The binder covers a face of a thioesterase domain-containing protein built mainly from β-strands, with a helix at one edge and a loop at another. Hydrophobic side chains and threonines lie among charged residues on this surface.

Target sequence: MTEDALAYVQRRGLGALAEKMAIEMLEFTIERAVARMPVAGNTQPADLLHGGAYMVLGESLGSMSANLHAGEGRLAVGIEINASHTRSATSGYVTGVCTPIHLGRTLTTHEIAVTDDQGRHCSTIRITNLIKER

Starting nanobody: QVQLVESGGGVVQPGRSLRLSCAASGFTSSIVMMGWYRQAPGKQRELVASIATRYGTTNYADSVKGRFTISRDNSKNTMYLQMNSLKPEDTAVYYCATMTVYGRTVRYYWGQGTQVTVSS

Modelled complex:
Amino acid sequence: MTEDALAYVQRRGLGALAEKMAIEMLEFTIERAVARMPVAGNTQPADLLHGGAYMVLGESLGSMSANLHAGEGRLAVGIEINASHTRSATSGYVTGVCTPIHLGRTLTTHEIAVTDDQGRHCSTIRITNLIKER
Amino acid sequence: QVQLVESGGGVVQPGRSLRLSCAASGFTSSIVMMGWYRQAPGKQRELVASIATRYGTTNYADSVKGRFTISRDNSKNTMYLQMNSLKPEDTAVYYCATMTVYGRTVRYYWGQGTQVTVSS
């Protein structure tokens, strides 16, 4: 793992959507990426964290992780994401931990486990990225 | 045994400064983030400042930006919050928190809290 991965993220940012949702990267290596997101500002009409917000957190983590694997001259494009949301979050932060399931030359698959700020499991997310020439 | 020990709270006049310290011990997993949270009477606990331990990235609540500075001493797992230009609105119990990650499991650990009171 190199300082280049962090420098890359710091220069590029996570993209406008992730920034609007206040997603914060806490750790970023090929083996694991960790980010957190506030519930405030990301709620659905009943003031629970939006189910789609979990997906943006997972997409952000999975996409960045796949792009780190792809390296220079290639890029990762998300082609499938799914999730099962099993616990509501009403305040504070949720944290996503992204780990690889498969790191191939053509496809990657990552799993993101999302927990609340009491450590309770809230969502399981899986994302597949296609690795393409740039 | 995991311990988080806060110190440095107290009663001060508006405009003065305090420095909070938090010593973390007993952790077997790497700490990914350390932070200060606060809770005023009748309010929800809120993040004041945090620092990601690997890269040093900091985050601050809007209400404290420019006045508070978080820092840490990696060699001792000790974190500090320098609180300048204190206002009555900063009155709260301040909690040290750490986040650890083992595998996919995230755990938060909390100190007992230290009272900060800003009043004339």

Numbering is sequential along each chain, not an antibody scheme. All structures and outcomes here are computed, so each verdict rests on a prediction rather than an assay.

Initially, the binder's CDR3 rests Met99, Val101 and Val106 on the strands, pairs Arg104 with target Glu111 and sets Tyr108 against target Asp117. In CDR2, Tyr55 meets target Leu6 and Asn59 hydrogen-bonds to target Glu24, while framework Tyr37 hydrogen-bonds to target Arg36.

## Mutant 1: Y108D

In the presence of Y108D, predicted binding to the target appears diminished. CDR3 Tyr108 lies against Asp117 in the target's loop, and aspartate would replace that broad ring with a like charge. The mutant cannot be placed reliably, so repulsion is only an inference. The starting design remains the running best.

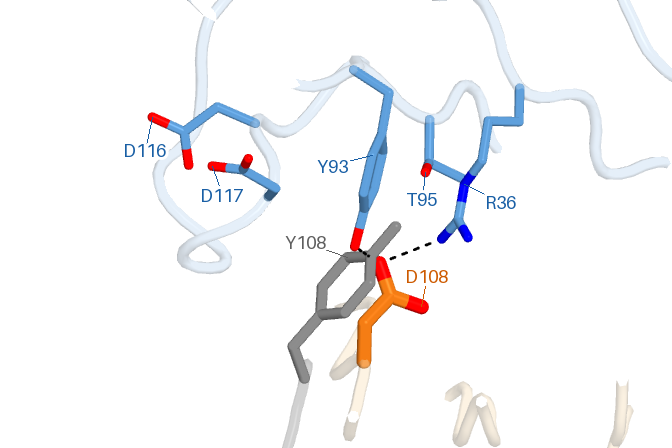
Y108D, with the old side chain in gray, the new one in orange, and target residues including Arg36 and Asp117 in blue. In every panel, a dashed line is a polar contact in that particular model; the discussion ignores those that don't recur across predictions.

## Mutant 2: Y108K

The Y108K change seems to hurt predicted binding. Lysine could in principle pair with target Asp117, but again no dependable pose emerges. Since both charges fare poorly, the position may prefer an uncharged packing surface, and Tyr108 stays.

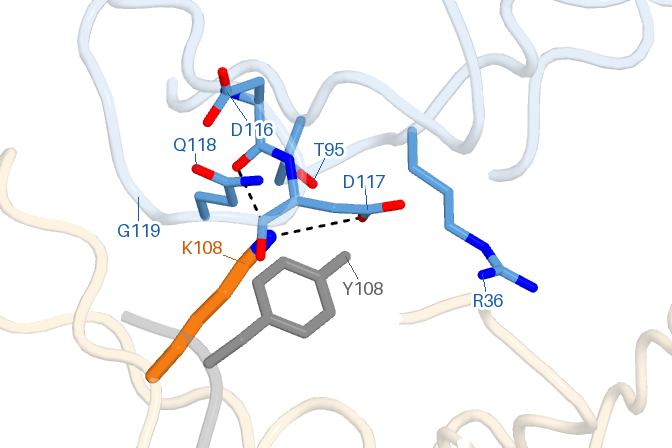
Y108K beside target Arg36, Asp117 and Gln118.

## Mutant 3: V106A

Looking at V106A, the computed binding verdict is favorable. CDR3 Val106 leans on target Thr115, whereas alanine contacts target Thr95 and makes a backbone hydrogen bond to Thr115. Binder Val32 also reaches target Leu26. The smaller side chain plausibly lets the loop settle closer to the strands. V106A is carried forward.

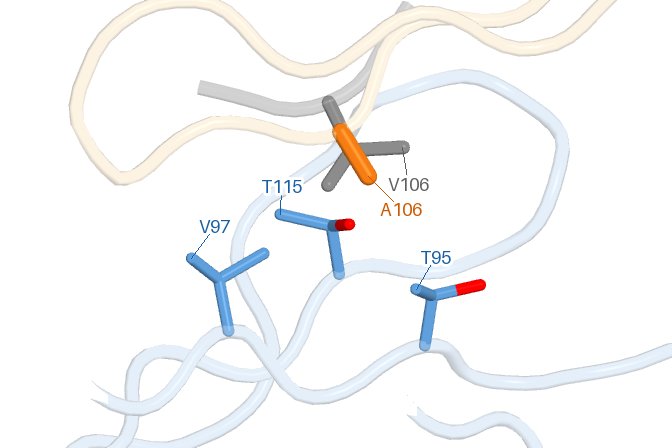
V106A with target Thr95, Val97 and Thr115.

## Mutant 4: A106W

Should A106W be adopted, the target is expected to be held far more weakly. Alanine's fit against target Thr95 and Thr115 gives way to an uncertain placement. An indole is probably too large where the binder's backbone approaches the strands, so Ala106 stays.

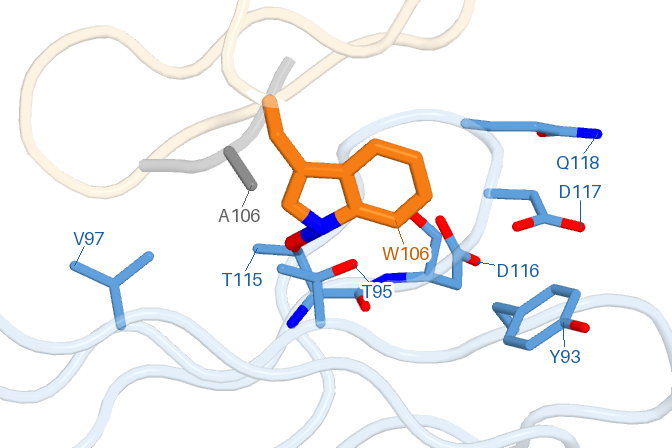
A106W among target Thr95, Val97 and Thr115.

## Mutant 5: T57N

Status of T57N: predicted affinity roughly retained from the running best. CDR2 Thr57 only grazes target Glu24, while asparagine hydrogen-bonds to it. The new bond may simply replace one with water, for little net benefit. The change is not kept.

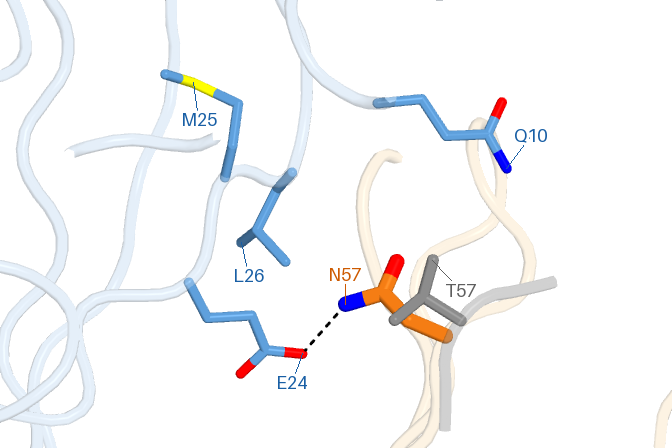
T57N near target Glu24, Met25 and Leu26.

## Mutant 6: R54K

After R54K, the binder is predicted to show approximate parity in affinity with the running best. CDR2 Arg54 brushes target Glu3, and lysine instead rests on Leu6 in the target's helix. Both side chains are long and positive, which may make them interchangeable here. Arg54 stays.

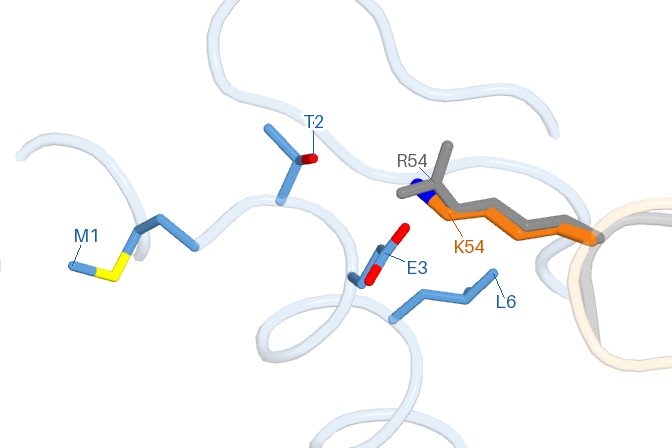
R54K with target Glu3 and Leu6.

## Mutant 7: Y55L

In the presence of Y55L, modelled binding appears enhanced. CDR2 Tyr55 contacts only target Leu6; leucine keeps that contact and adds Met25, Leu26 and Glu27 on the neighboring strand. Binder Met33 and Ala52 also meet target Leu26, and binder Thr105 meets target Gly119. Leucine seems to fit between helix and strand better than a rigid ring does. Y55L joins the running best.

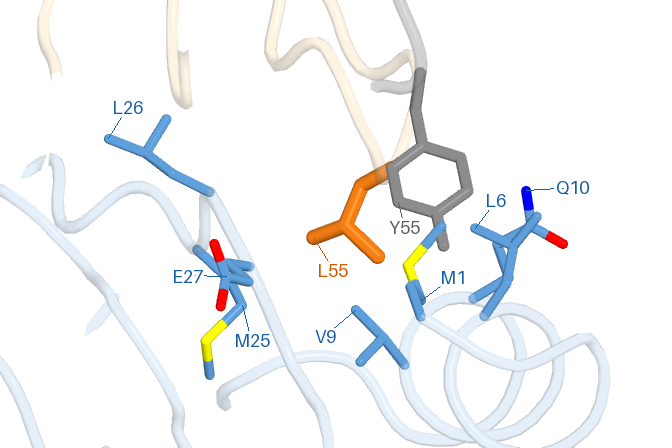
Y55L among target Leu6, Met25, Leu26 and Glu27.

## Mutant 8: M33L, M99L, T100V

Together, M33L, M99L and T100V seem to help predicted binding. In CDR1, Leu33 keeps methionine's contact with target Leu26 and adds target Arg36. In CDR3, Leu99 sits on target Thr95 as methionine does, and position 100 has no consistent target contact before or after. Less flexible leucines may pack at a lower cost, but no single change can be credited. All three are carried forward.

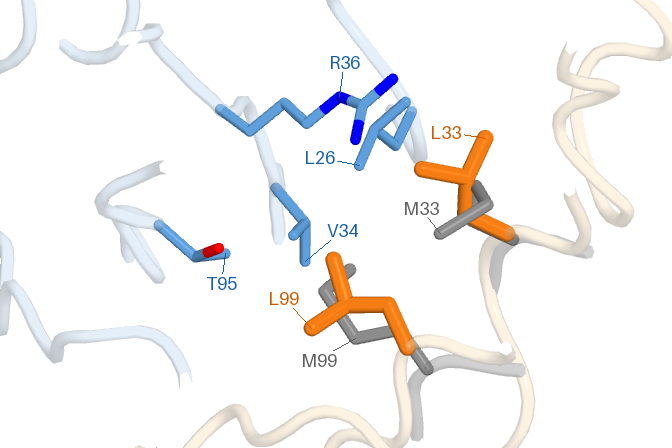
M33L and M99L with target Leu26, Val34, Arg36 and Thr95.

## Mutant 9: V32F, L55V, R107D

Looking at V32F, L55V and R107D, the computed binding verdict is strongly unfavorable. Val55 trades leucine's contacts with target Ala5, Met25, Leu26 and Glu27 for Leu6 and Gln10. In CDR3, Arg107 lies against target Gln118, which aspartate only skims. CDR1 Phe32 firms up valine's faint contacts with target Leu26 and Glu27, and binder Trp110 reaches target Asp117, without offsetting the loss. Shorter reach at 55 or 107 may be responsible, though neither is isolated. The set is dropped.

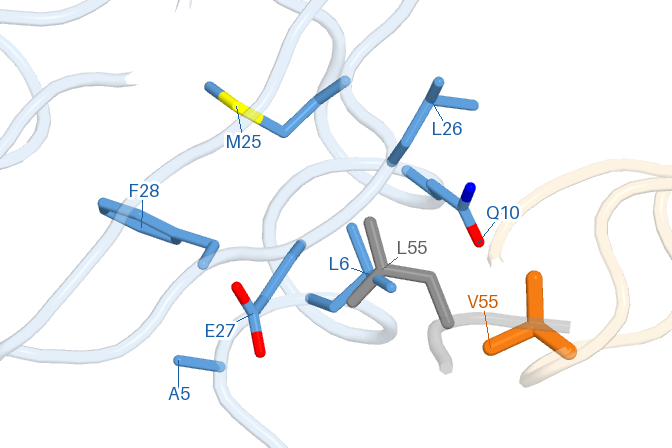
L55V with target Ala5, Leu6, Gln10 and Leu26.

## Mutant 10: A106H

Should A106H be adopted, the target is predicted to be held much more weakly. Histidine keeps alanine's contact with target Thr95, adds packing against Val97 and Thr115, and hydrogen-bonds to Thr115. Binder Val32 gains target Glu27, but binder Tyr108 loses the hydrogen bond it makes to target Arg36 in the running best. The extra bulk probably displaces CDR3, and Ala106 stays.

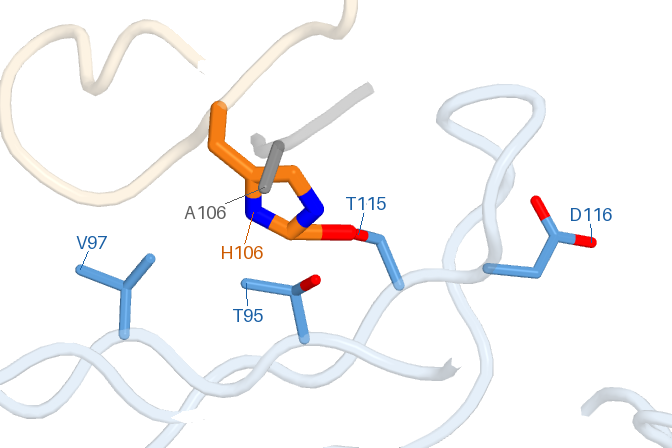
A106H beside target Thr95, Val97 and Thr115.

## Mutant 11: L33R

Status of L33R: predicted affinity greatly diminished versus the running best. Arginine keeps leucine's contacts with target Leu26 and Arg36 and forms a salt bridge with target Glu24, but brings its positive charge close to Arg36. Binder Tyr37 loses its bond to that arginine, and binder Leu99 leaves target Thr95. Repulsion plausibly outweighs both the bridge and new contacts from binder Val32 and Thr105 to target Leu26 and Thr115, respectively. Leu33 stays.

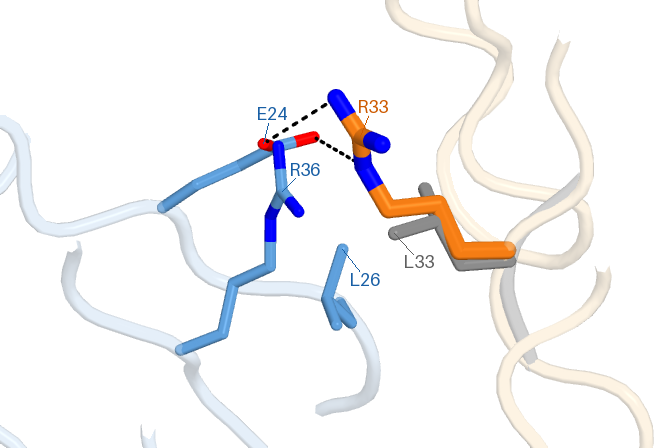
L33R with target Glu24, Leu26 and Arg36.

## Mutant 12: A106S

After A106S, the binder is expected to lose affinity relative to the running best. Like alanine, serine touches target Thr95 and hydrogen-bonds to Thr115, and binder Val32 gains target Leu26. These contacts do not explain the loss, although burying a hydroxyl may be costly. Ala106 is retained.

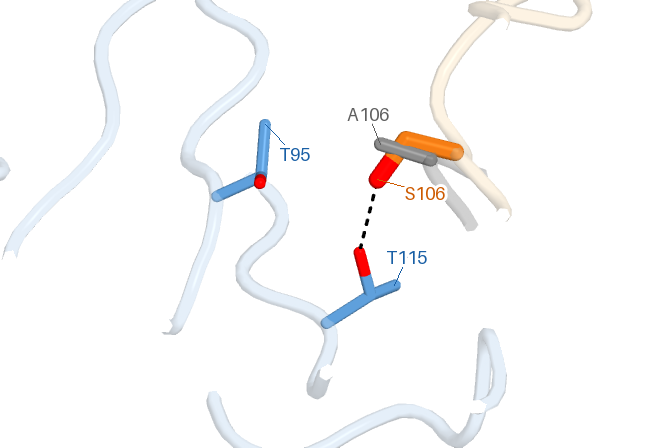
A106S with target Thr95 and Thr115.

## Mutant 13: V32K, L55F, V101F

In the presence of V32K, L55F and V101F, predicted binding appears sharply diminished. In the running best, Val32 hardly reaches target Leu26 and Glu27, Leu55 sits between helix and strand, and Val101 covers target Arg32, Val34 and Val97. The mutant has no trustworthy pose to compare. The rings may crowd these sites, or the lysine may be poorly tolerated, but their effects cannot be separated. None is kept.

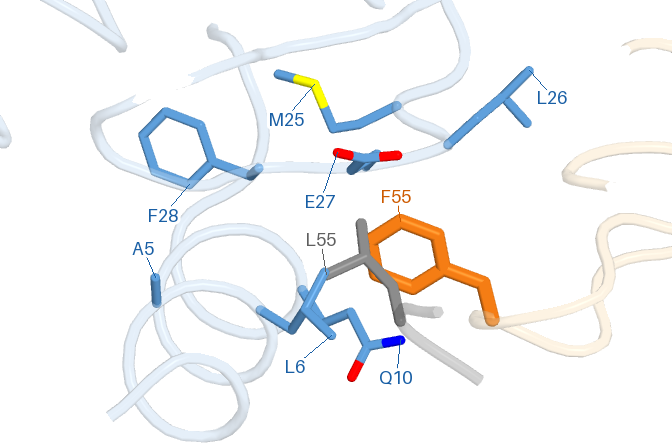
L55F among target Ala5, Met25, Leu26 and Glu27.

## Mutant 14: T105Q

The T105Q change seems to do essentially nothing to predicted binding. CDR3 Thr105 rests on target Gly119, and glutamine preserves that contact while adding a hydrogen bond to the glycine's backbone. Ordering a longer side chain may cancel the benefit. Thr105 stays.

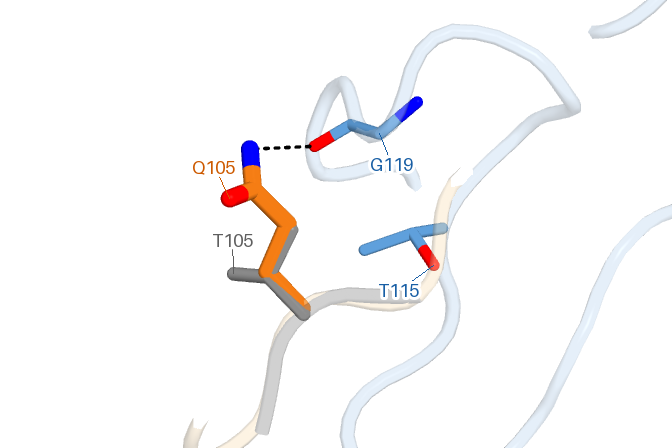
T105Q near target Thr115 and Gly119.

## Mutant 15: V101T, R107D, Y108L

Looking at V101T, R107D and Y108L, the computed binding verdict is unfavorable. Thr101 still contacts target Arg32 and Val34 and gains a hydrogen bond to Arg32, but loses Val97. Asp107 only brushes the target loop where arginine lies against Gln118. Leu108 keeps tyrosine's packing and backbone pairing with target Asp117 but cannot bond to target Arg36. Although binder Val32 gains target Leu26, any of these losses could explain the result, and the set is dropped.

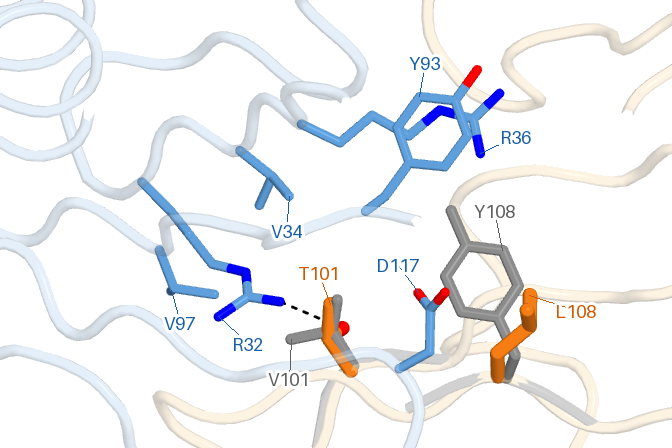
V101T and Y108L with target Arg32, Val34, Arg36, Val97 and Asp117.

## The final design and the target's preferences

The overall best is mutant 8, which carries M33L, Y55L, M99L, T100V and V106A. It is predicted to bind far better than the start, with a confidently modelled interface.

Final sequence: QVQLVESGGGVVQPGRSLRLSCAASGFTSSIVLMGWYRQAPGKQRELVASIATRLGTTNYADSVKGRFTISRDNSKNTMYLQMNSLKPEDTAVYYCATLVVYGRTARYYWGQGTQVTVSS

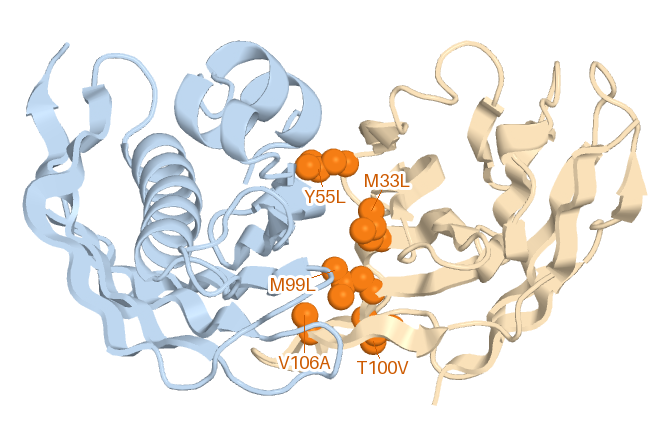
The final complex, with the target in pale blue, the binder in pale orange, and side chains that differ from the start as orange spheres.

The predictions most clearly favor a small, nonpolar alanine at binder position 106, against target Thr95 and Thr115, and leucine at 55, between the target's helix and strand. They also favor an uncharged, hydrophobic residue at 33, over target Leu26 and Arg36. Aliphatic Leu99 and Val101 cover the strands and Arg107 meets the loop, though these binder positions are tested only in combination.

Polar contacts surround this packing. Binder Tyr37, Ser50 and Tyr108 hydrogen-bond to target Arg36, binder Asn59 bonds to target Glu24, and binder Arg104 pairs with target Glu111. Of these positions only 108 is varied, and tyrosine fares best.

The predictions argue against bulk or polarity at 106, either charge at 108, and a positive charge beside target Arg36. Extra hydrogen bonds from 57 or 105 bring no evident gain. Overall, they favor closely fitting aliphatic side chains over the strands, with the bonds to target Arg36 left intact.